Student: The target is the type II secretion system protein GspB C-terminal domain-containing protein from Betaproteobacteria.

Its sequence, possibly a single domain: MPTFSELPVPIQQEIPSLSISAHAYSPVPRERLVGINDRVLREGAEAAPGLVLEQITPEGMIMSYKGYRFRRGVR

The starting nanobody, numbered sequentially: QVQLQESGGGLVQAGGSLRLSCAASGRTLSISIYGWFRQAPGKEREFVTAIDVSDGSTNYADSVKGRFTISRDNAKNTAYLQMNSLKPEDTAVYYCAGIDFGRFTTRGGKLYWGQGTQVTVSS

The two are predicted to dock like this:
């Protein structure tokens, strides 16, 4: 699975800059959370229009945008 | 608007204990989850623990399991962090987080932060 920086440059440029303020992982799915700016997201939420938080992982997250799935860290 | 106020931080010797409090206030208060995060100098903010207000279920980072305990008093809109067997590597600013899933659906919510309280563990 590609990282964000391995996506086609046009796709990277469409994805807004995200400030990850919190990341909580758990084996129990409902306990997983990602904070982006002043919002908190669970798996399945949109971080921005068309940008879906697919999965929260111990190291970061998996997101999707326009059919591209990619992994991202918490930095 | 929700406001969070941490208290109970300070200087403690290694092996000692501290208890932090996080009091939530504000109009139409509806905190679903209290969390504690910490940030050491030069490091990213990291998750410590969280408690679900409705059922009391908890989540702990591996680094604090068995040493830290989160609890809440729903009548006072307050969460607590009991920190035992403290180590120098626990030194950080500890932030309370409140998550309000209130009138919105379960996939997202509003995240609130306290100002932070310093915990310093000396060897």
């Amino acid at each position: 699975m590609p990282t964000f920086s391995e996506l086609p440059v046009p796709i990277q440029q469409e994805i807004p800059s995200l400030s990850i303020s919190a990341h909580a992982y758990s084996p129990v799915p409902r306990e997983r959370l990602v904070g982006i700016n002043d919002r908190v997201l669970r798996e399945g939420a949109e971080a921005a229009p068309g940008l879906v938080l697919e999965q929260i992982t111990p190291e970061g997250m998996i997101m999707s945008y326009k059919g591209y799935r990619f992994r991202r860290g918490v930095r | 608007q929700v406001q969070l106020q941490e208290s109970g931080g300070g200087l403690v010797q290694a092996g000692g204990s501290l208890r932090l409090s996080c009091a939530a206030s504000g109009r139409t208060l509806s905190i679903s989850i209290y969390g504690w995060f910490r940030q050491a100098p030069g490091k990213e903010r990291e998750f410590v623990t969280a408690i679900d207000v409705s059922d009391g279920s908890t989540n702990y980072a591996d680094s604090v399991k068995g040493r830290f305990t989160i609890s809440r008093d729903n009548a006072k809109n307050t969460a607590y962090l009991q920190m035992n067997s403290l180590k120098p590597e626990d030194t950080a600013v500890y932030y309370c987080a409140g998550i309000d899933f209130g009138r919105f659906t379960t996939r997202g919510g509003k995240l609130y932060w306290g100002q932070g309280t310093q915990v310093t563990v000396s060897s």

Tutor: All structures and outcomes here are computed, so they are plausible estimates rather than measurements.

Student: What happens in the first trial, with the binder mutations Phe101Pro and Thr106Ile?

Tutor: Both lie in CDR3, where Phe101 rests against target Val40 and Arg42, and Thr106 has no stable contact. Predicted binding is greatly reduced, with no reliable placement of the binder. Proline may remove useful packing and distort the loop, though the mutations aren't separated.

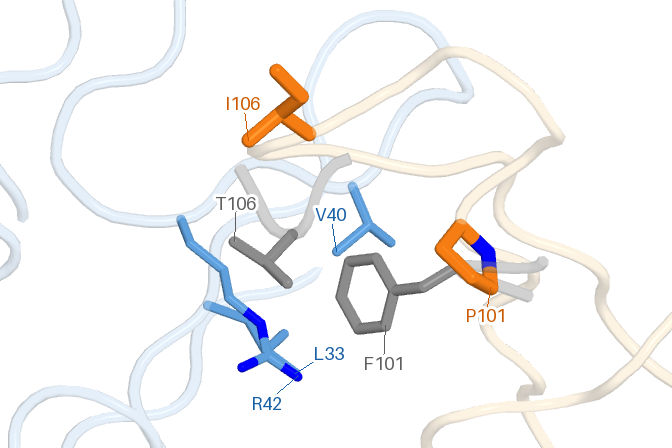
Phe101Pro and Thr106Ile with target Leu33, Val40 and Arg42; old side chains are gray, new ones orange and target residues blue. Each close-up shows one of several predicted models, with close polar atoms joined by dashes; the text follows the consensus of the predictions, so the two can differ.

Student: What about Thr58Val with Leu111Glu?

Tutor: Thr58 in CDR2 grazes target Glu31, and Leu111 in CDR3 pairs its backbone with that of target Asp38. The variant is predicted to be strongly deleterious, and its placement is uncertain. Repulsion between the new glutamate and Asp38 could contribute.

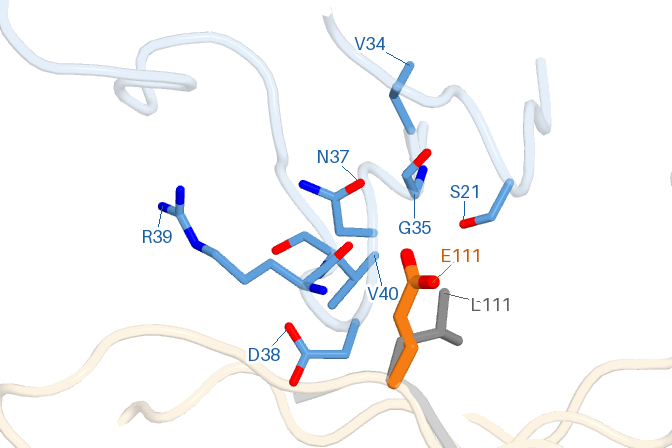
Leu111Glu overlaid on the parent's pose, with target Asp38, Arg39 and Val40.

Student: And Asn59Thr with Gly109Trp?

Tutor: Asn59 in CDR2 hydrogen-bonds to the backbone of target Tyr25, while Gly109 in CDR3 bonds backbone to backbone with target Val40. Predicted binding is far weaker, and no convincing complex emerges. Tryptophan may not fit where the two backbones meet.

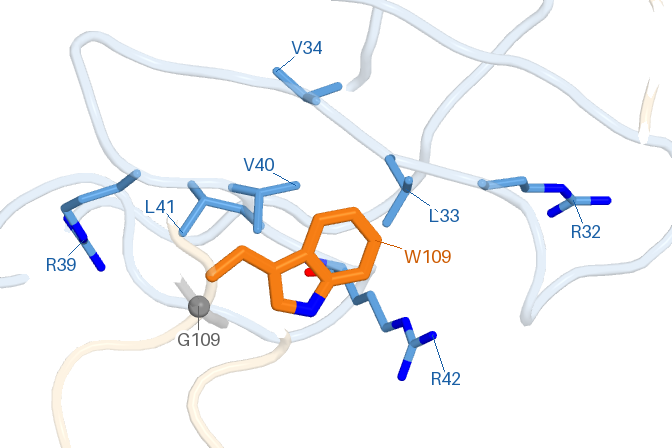
Gly109Trp overlaid on the parent's pose, with target Arg39, Val40 and Leu41.

Student: How do Ser57Arg and Gly102Asp fare?

Tutor: Ser57 in CDR2 brushes target Arg30 and Glu31; Gly102 in CDR3 has no lasting contact. Predicted binding is improved, making this the parent. Arg57 forms a salt bridge with Glu31, perhaps outweighing its closeness to the positive Arg30. Asp102 finds no partner, but an indirect contribution remains possible.

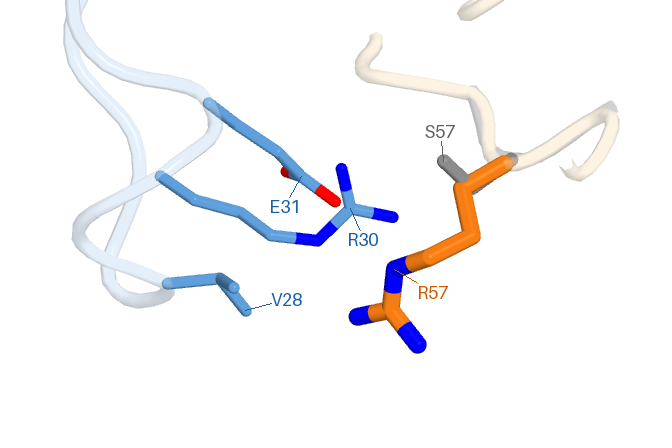
Ser57Arg with target Val28, Arg30 and Glu31.

Student: What comes of Ile99Val and Gly108Val?

Tutor: In CDR3, Ile99 sits against target Val40, and Gly108 skims target Val40 and Leu41. The pair is computed to be favorable and is kept. Val99 retains its contact, Val108 lightly meets target Arg39, Val40 and Ala45, and binder Arg107 gains packing against target Arg42. Replacing a flexible glycine might steady the loop, though either mutation could be responsible.

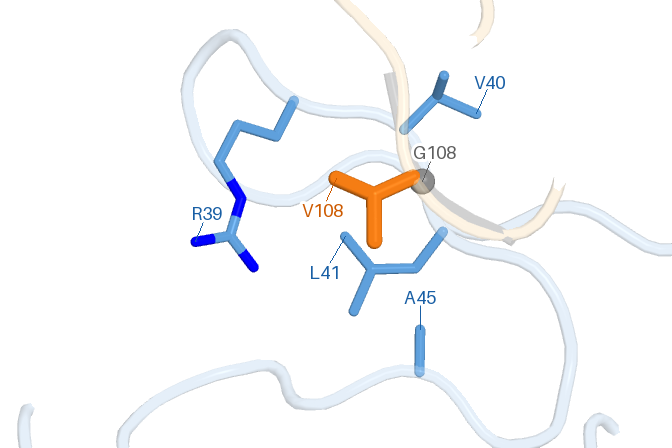
Gly108Val with target Arg39, Val40, Leu41 and Ala45.

Student: And Thr106Ile with Gly109His?

Tutor: Thr106 still lacks a steady partner, and Gly109 holds its backbone bond to target Val40. This badly underperforms the parent in silico, leaving no trustworthy pose. Crowding at position 109 is again a plausible cause.

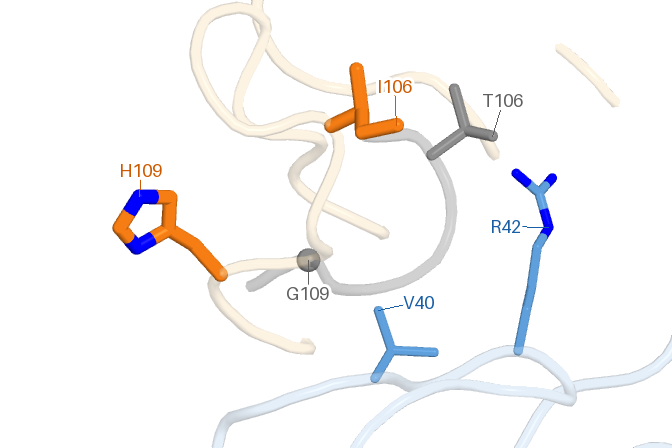
Gly109His and Thr106Ile overlaid on the parent's pose, with target Val40 and Arg42.

Student: What do Phe101Gln and Thr106Asp do?

Tutor: In this parent, Phe101 lies against target Leu33, Val40 and Arg42, while Thr106 is free. Predicted binding is reduced. The Asp106 backbone bonds to Arg42 and binder Trp113 gains contact with target Ser21, but Gln101 holds nothing steadily. The lost aromatic packing probably outweighs those gains.

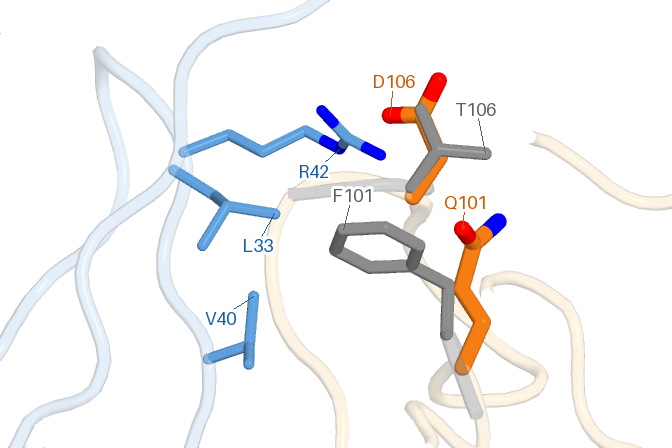
Phe101Gln and Thr106Asp with target Leu33, Val40 and Arg42.

Student: How about Thr58Val with Arg107Leu?

Tutor: Thr58 just reaches target Glu31. Arg107 in CDR3 shares a backbone bond with target Arg42 and lies along Arg42, Gly44 and Ala45. Predicted binding is about unchanged, so the parent stays. Leu107 keeps the backbone bond and the Ala45 contact, suggesting that the positive charge is dispensable.

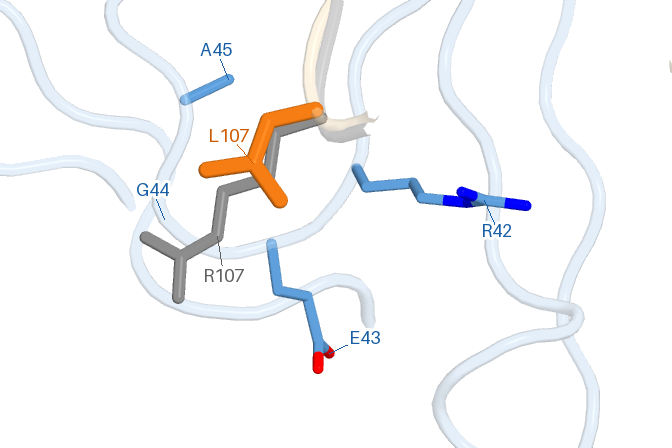
Arg107Leu with target Arg42, Glu43, Gly44 and Ala45.

Student: And Phe101Trp with Thr105Asp?

Tutor: Phe101 covers target Leu33, Val40 and Arg42; Thr105, also in CDR3, has no stable contact. The pair is predicted to be beneficial and is carried forward. Trp101 spans target Val40, Leu41 and Arg42, and binder Arg107 gains a hydrogen bond to the backbone of target Gly44. The broader ring may suit this partly nonpolar patch, although Asp105, without a contact of its own, could also contribute.

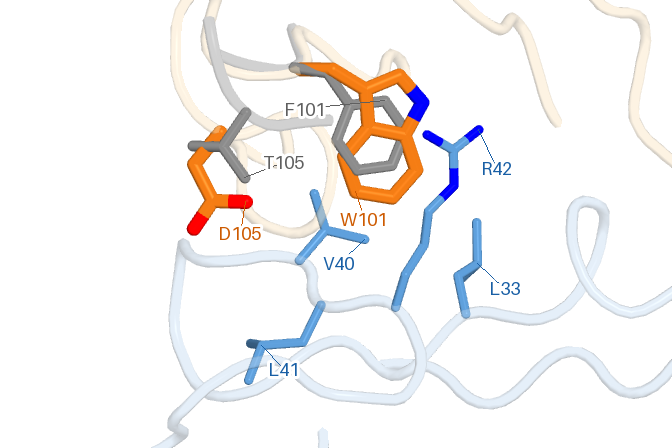
Phe101Trp and Thr105Asp with target Leu33, Val40, Leu41 and Arg42.

Student: What happens with Leu29Phe and Thr106Pro?

Tutor: Leu29 in CDR1 is off the interface, while the Thr106 backbone now bonds to target Arg42. This pair is predicted to be roughly neutral and isn't kept. Phe29 engages nothing, and Pro106 preserves the bond, presumably through its carbonyl, since proline has no amide hydrogen.

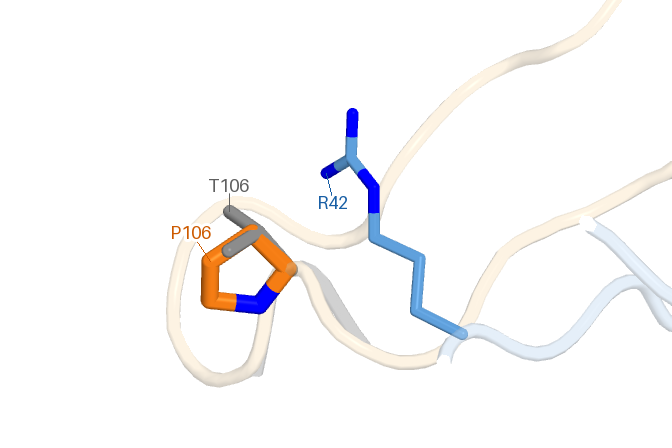
Thr106Pro with target Arg42.

Student: How does Val108Ile fare with Gly109Trp?

Tutor: Val108 grazes target Arg39, Val40 and Ala45, and Gly109 pairs with the Val40 backbone. The variant is computed to be highly unfavorable, with no dependable pose. Bulk at 109 is a likelier cause than the modest enlargement at 108.

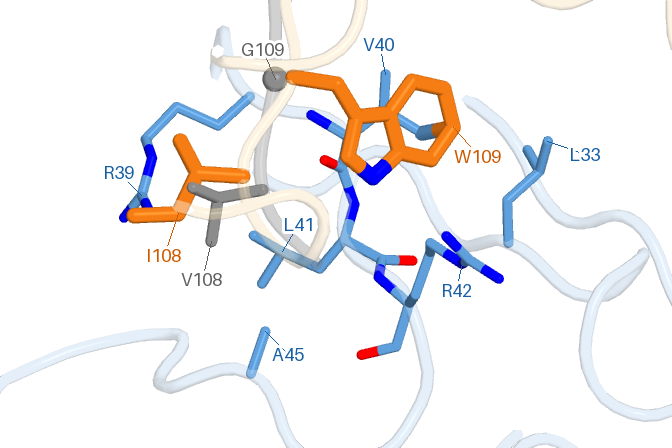
Gly109Trp and Val108Ile with target Arg39, Val40, Leu41 and Ala45.

Student: And Leu29Phe with Phe104Gly?

Tutor: Neither Leu29 nor CDR3's Phe104 steadily touches the target. Predicted binding is much the same, and the parent remains. The replacements make no lasting contacts either, and the loss of binder Asp55's salt bridge to target Arg30 has no evident cost.

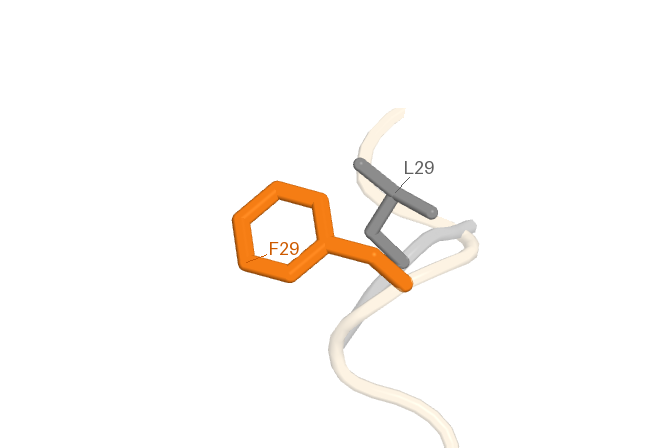
Leu29Phe, with no target residue close enough to draw.

Student: What does Leu29Phe do with Ser32Asp?

Tutor: Both original CDR1 residues lack stable contacts. Predicted binding is essentially unchanged, so neither mutation is kept. The new residues find no partners, and binder Asp52 and Asp55 both lose their salt bridges to target Arg30, which suggests those bridges aren't essential.

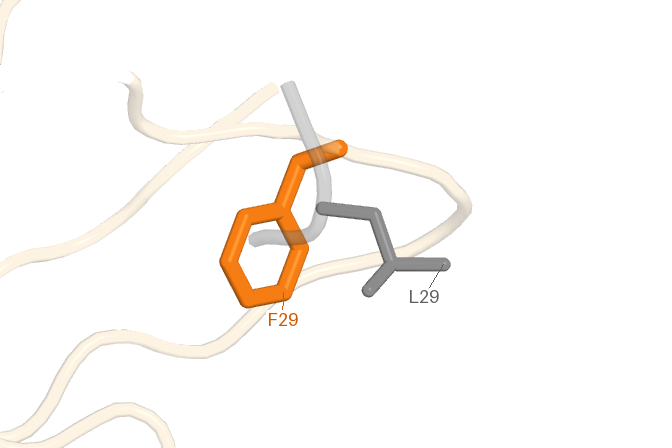
Leu29Phe with the parent overlaid on the new pose and no target residue near enough to draw.

Student: How do Gly109Ser and Leu111Thr fare?

Tutor: Gly109 and Leu111 pair with the backbones of target Val40 and Asp38, respectively. Predicted binding is much weaker. The binder shifts: Ser109 bonds to target Arg39, and Thr111 touches Val40 and bonds to its backbone. Other contacts appear, but binder Trp101 loses Val40, Thr106 loses target Arg42, and Glu44 loses target Arg75. The original strand alignment seems hard to replace.

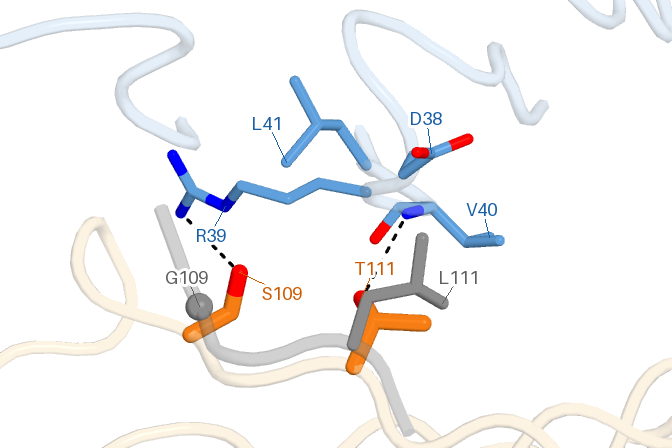
Leu111Thr and Gly109Ser, the parent overlaid on the new pose, with target Asp38, Arg39 and Val40.

Student: And Asp52Ala with Leu111Phe?

Tutor: Asp52 in CDR2 forms a salt bridge with target Arg30, and Leu111 has its backbone bond to target Asp38. The variant underperforms in silico. Ala52 has no partner, while Phe111 trades the backbone bond for packing against target Ala22, Leu33, Gly35 and Val40. That bond may be the costlier loss, since the bridge looked dispensable earlier.

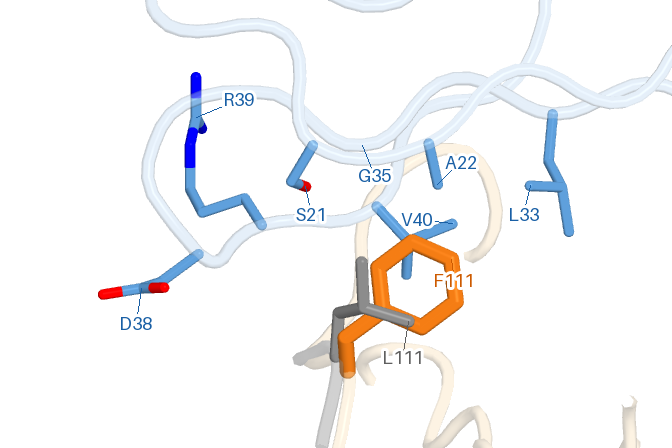
Leu111Phe with target Ala22, Leu33, Gly35, Asp38 and Val40.

Student: What about Thr58Val with Val99Asp?

Tutor: Thr58 brushes target Glu31, and Val99 now only skims target Leu33 and Val40. Predicted binding is sharply reduced. Val58 keeps its light contact, Asp99 presses against Val40, and binder Asp52 loses its salt bridge. A charge against a nonpolar surface is the likely problem, as Thr58Val also appears in a neutral pair.

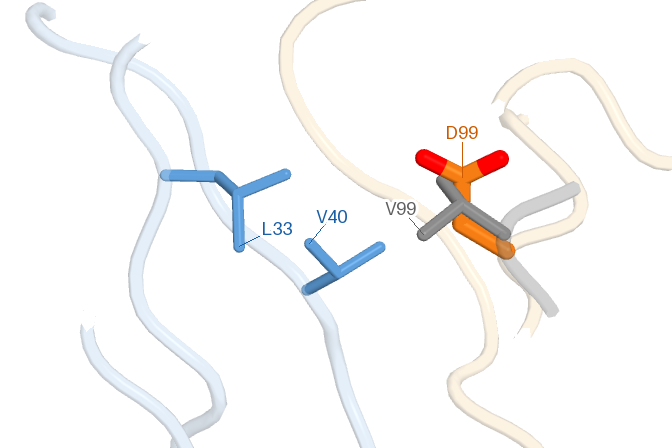
Val99Asp with target Leu33 and Val40.

Student: Which design is best overall?

Tutor: The one carrying Ser57Arg, Ile99Val, Phe101Trp, Gly102Asp, Thr105Asp and Gly108Val. Its predicted binding is far stronger than the starting design's, and its interface is confidently modelled.

Its sequence: QVQLQESGGGLVQAGGSLRLSCAASGRTLSISIYGWFRQAPGKEREFVTAIDVSDGRTNYADSVKGRFTISRDNAKNTAYLQMNSLKPEDTAVYYCAGVDWDRFDTRVGKLYWGQGTQVTVSS

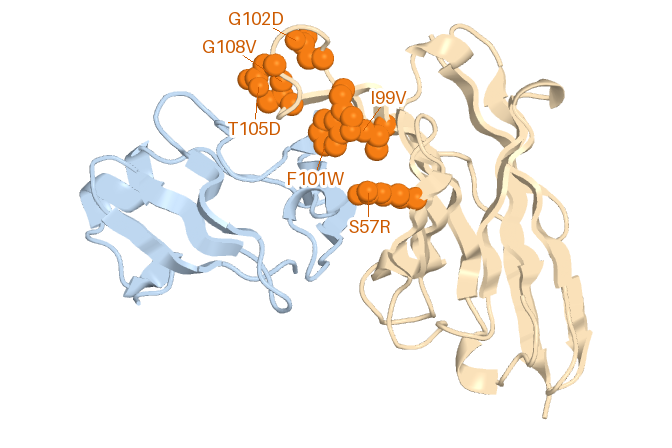
The final complex, target pale blue and binder pale orange, with mutated side chains as orange spheres.

Student: So what does this target want from a binder?

Tutor: The predictions favor a CDR3 whose positions 107, 109 and 111 pair backbone to backbone with target Arg42, Val40 and Asp38. They favor glycine at 109, leucine at 111, an aromatic ring at 101 and a small nonpolar residue at 99, while 107 accepts arginine or leucine. Binder framework Phe37, Phe47 and Trp113, never varied, cover target Ala22 and Ala24; the CDR2 salt bridges seem less critical. The predictions argue against adding a side chain at 109, placing acids at 99 or 111, and losing the ring at 101, though each lesson is inferred from paired mutations.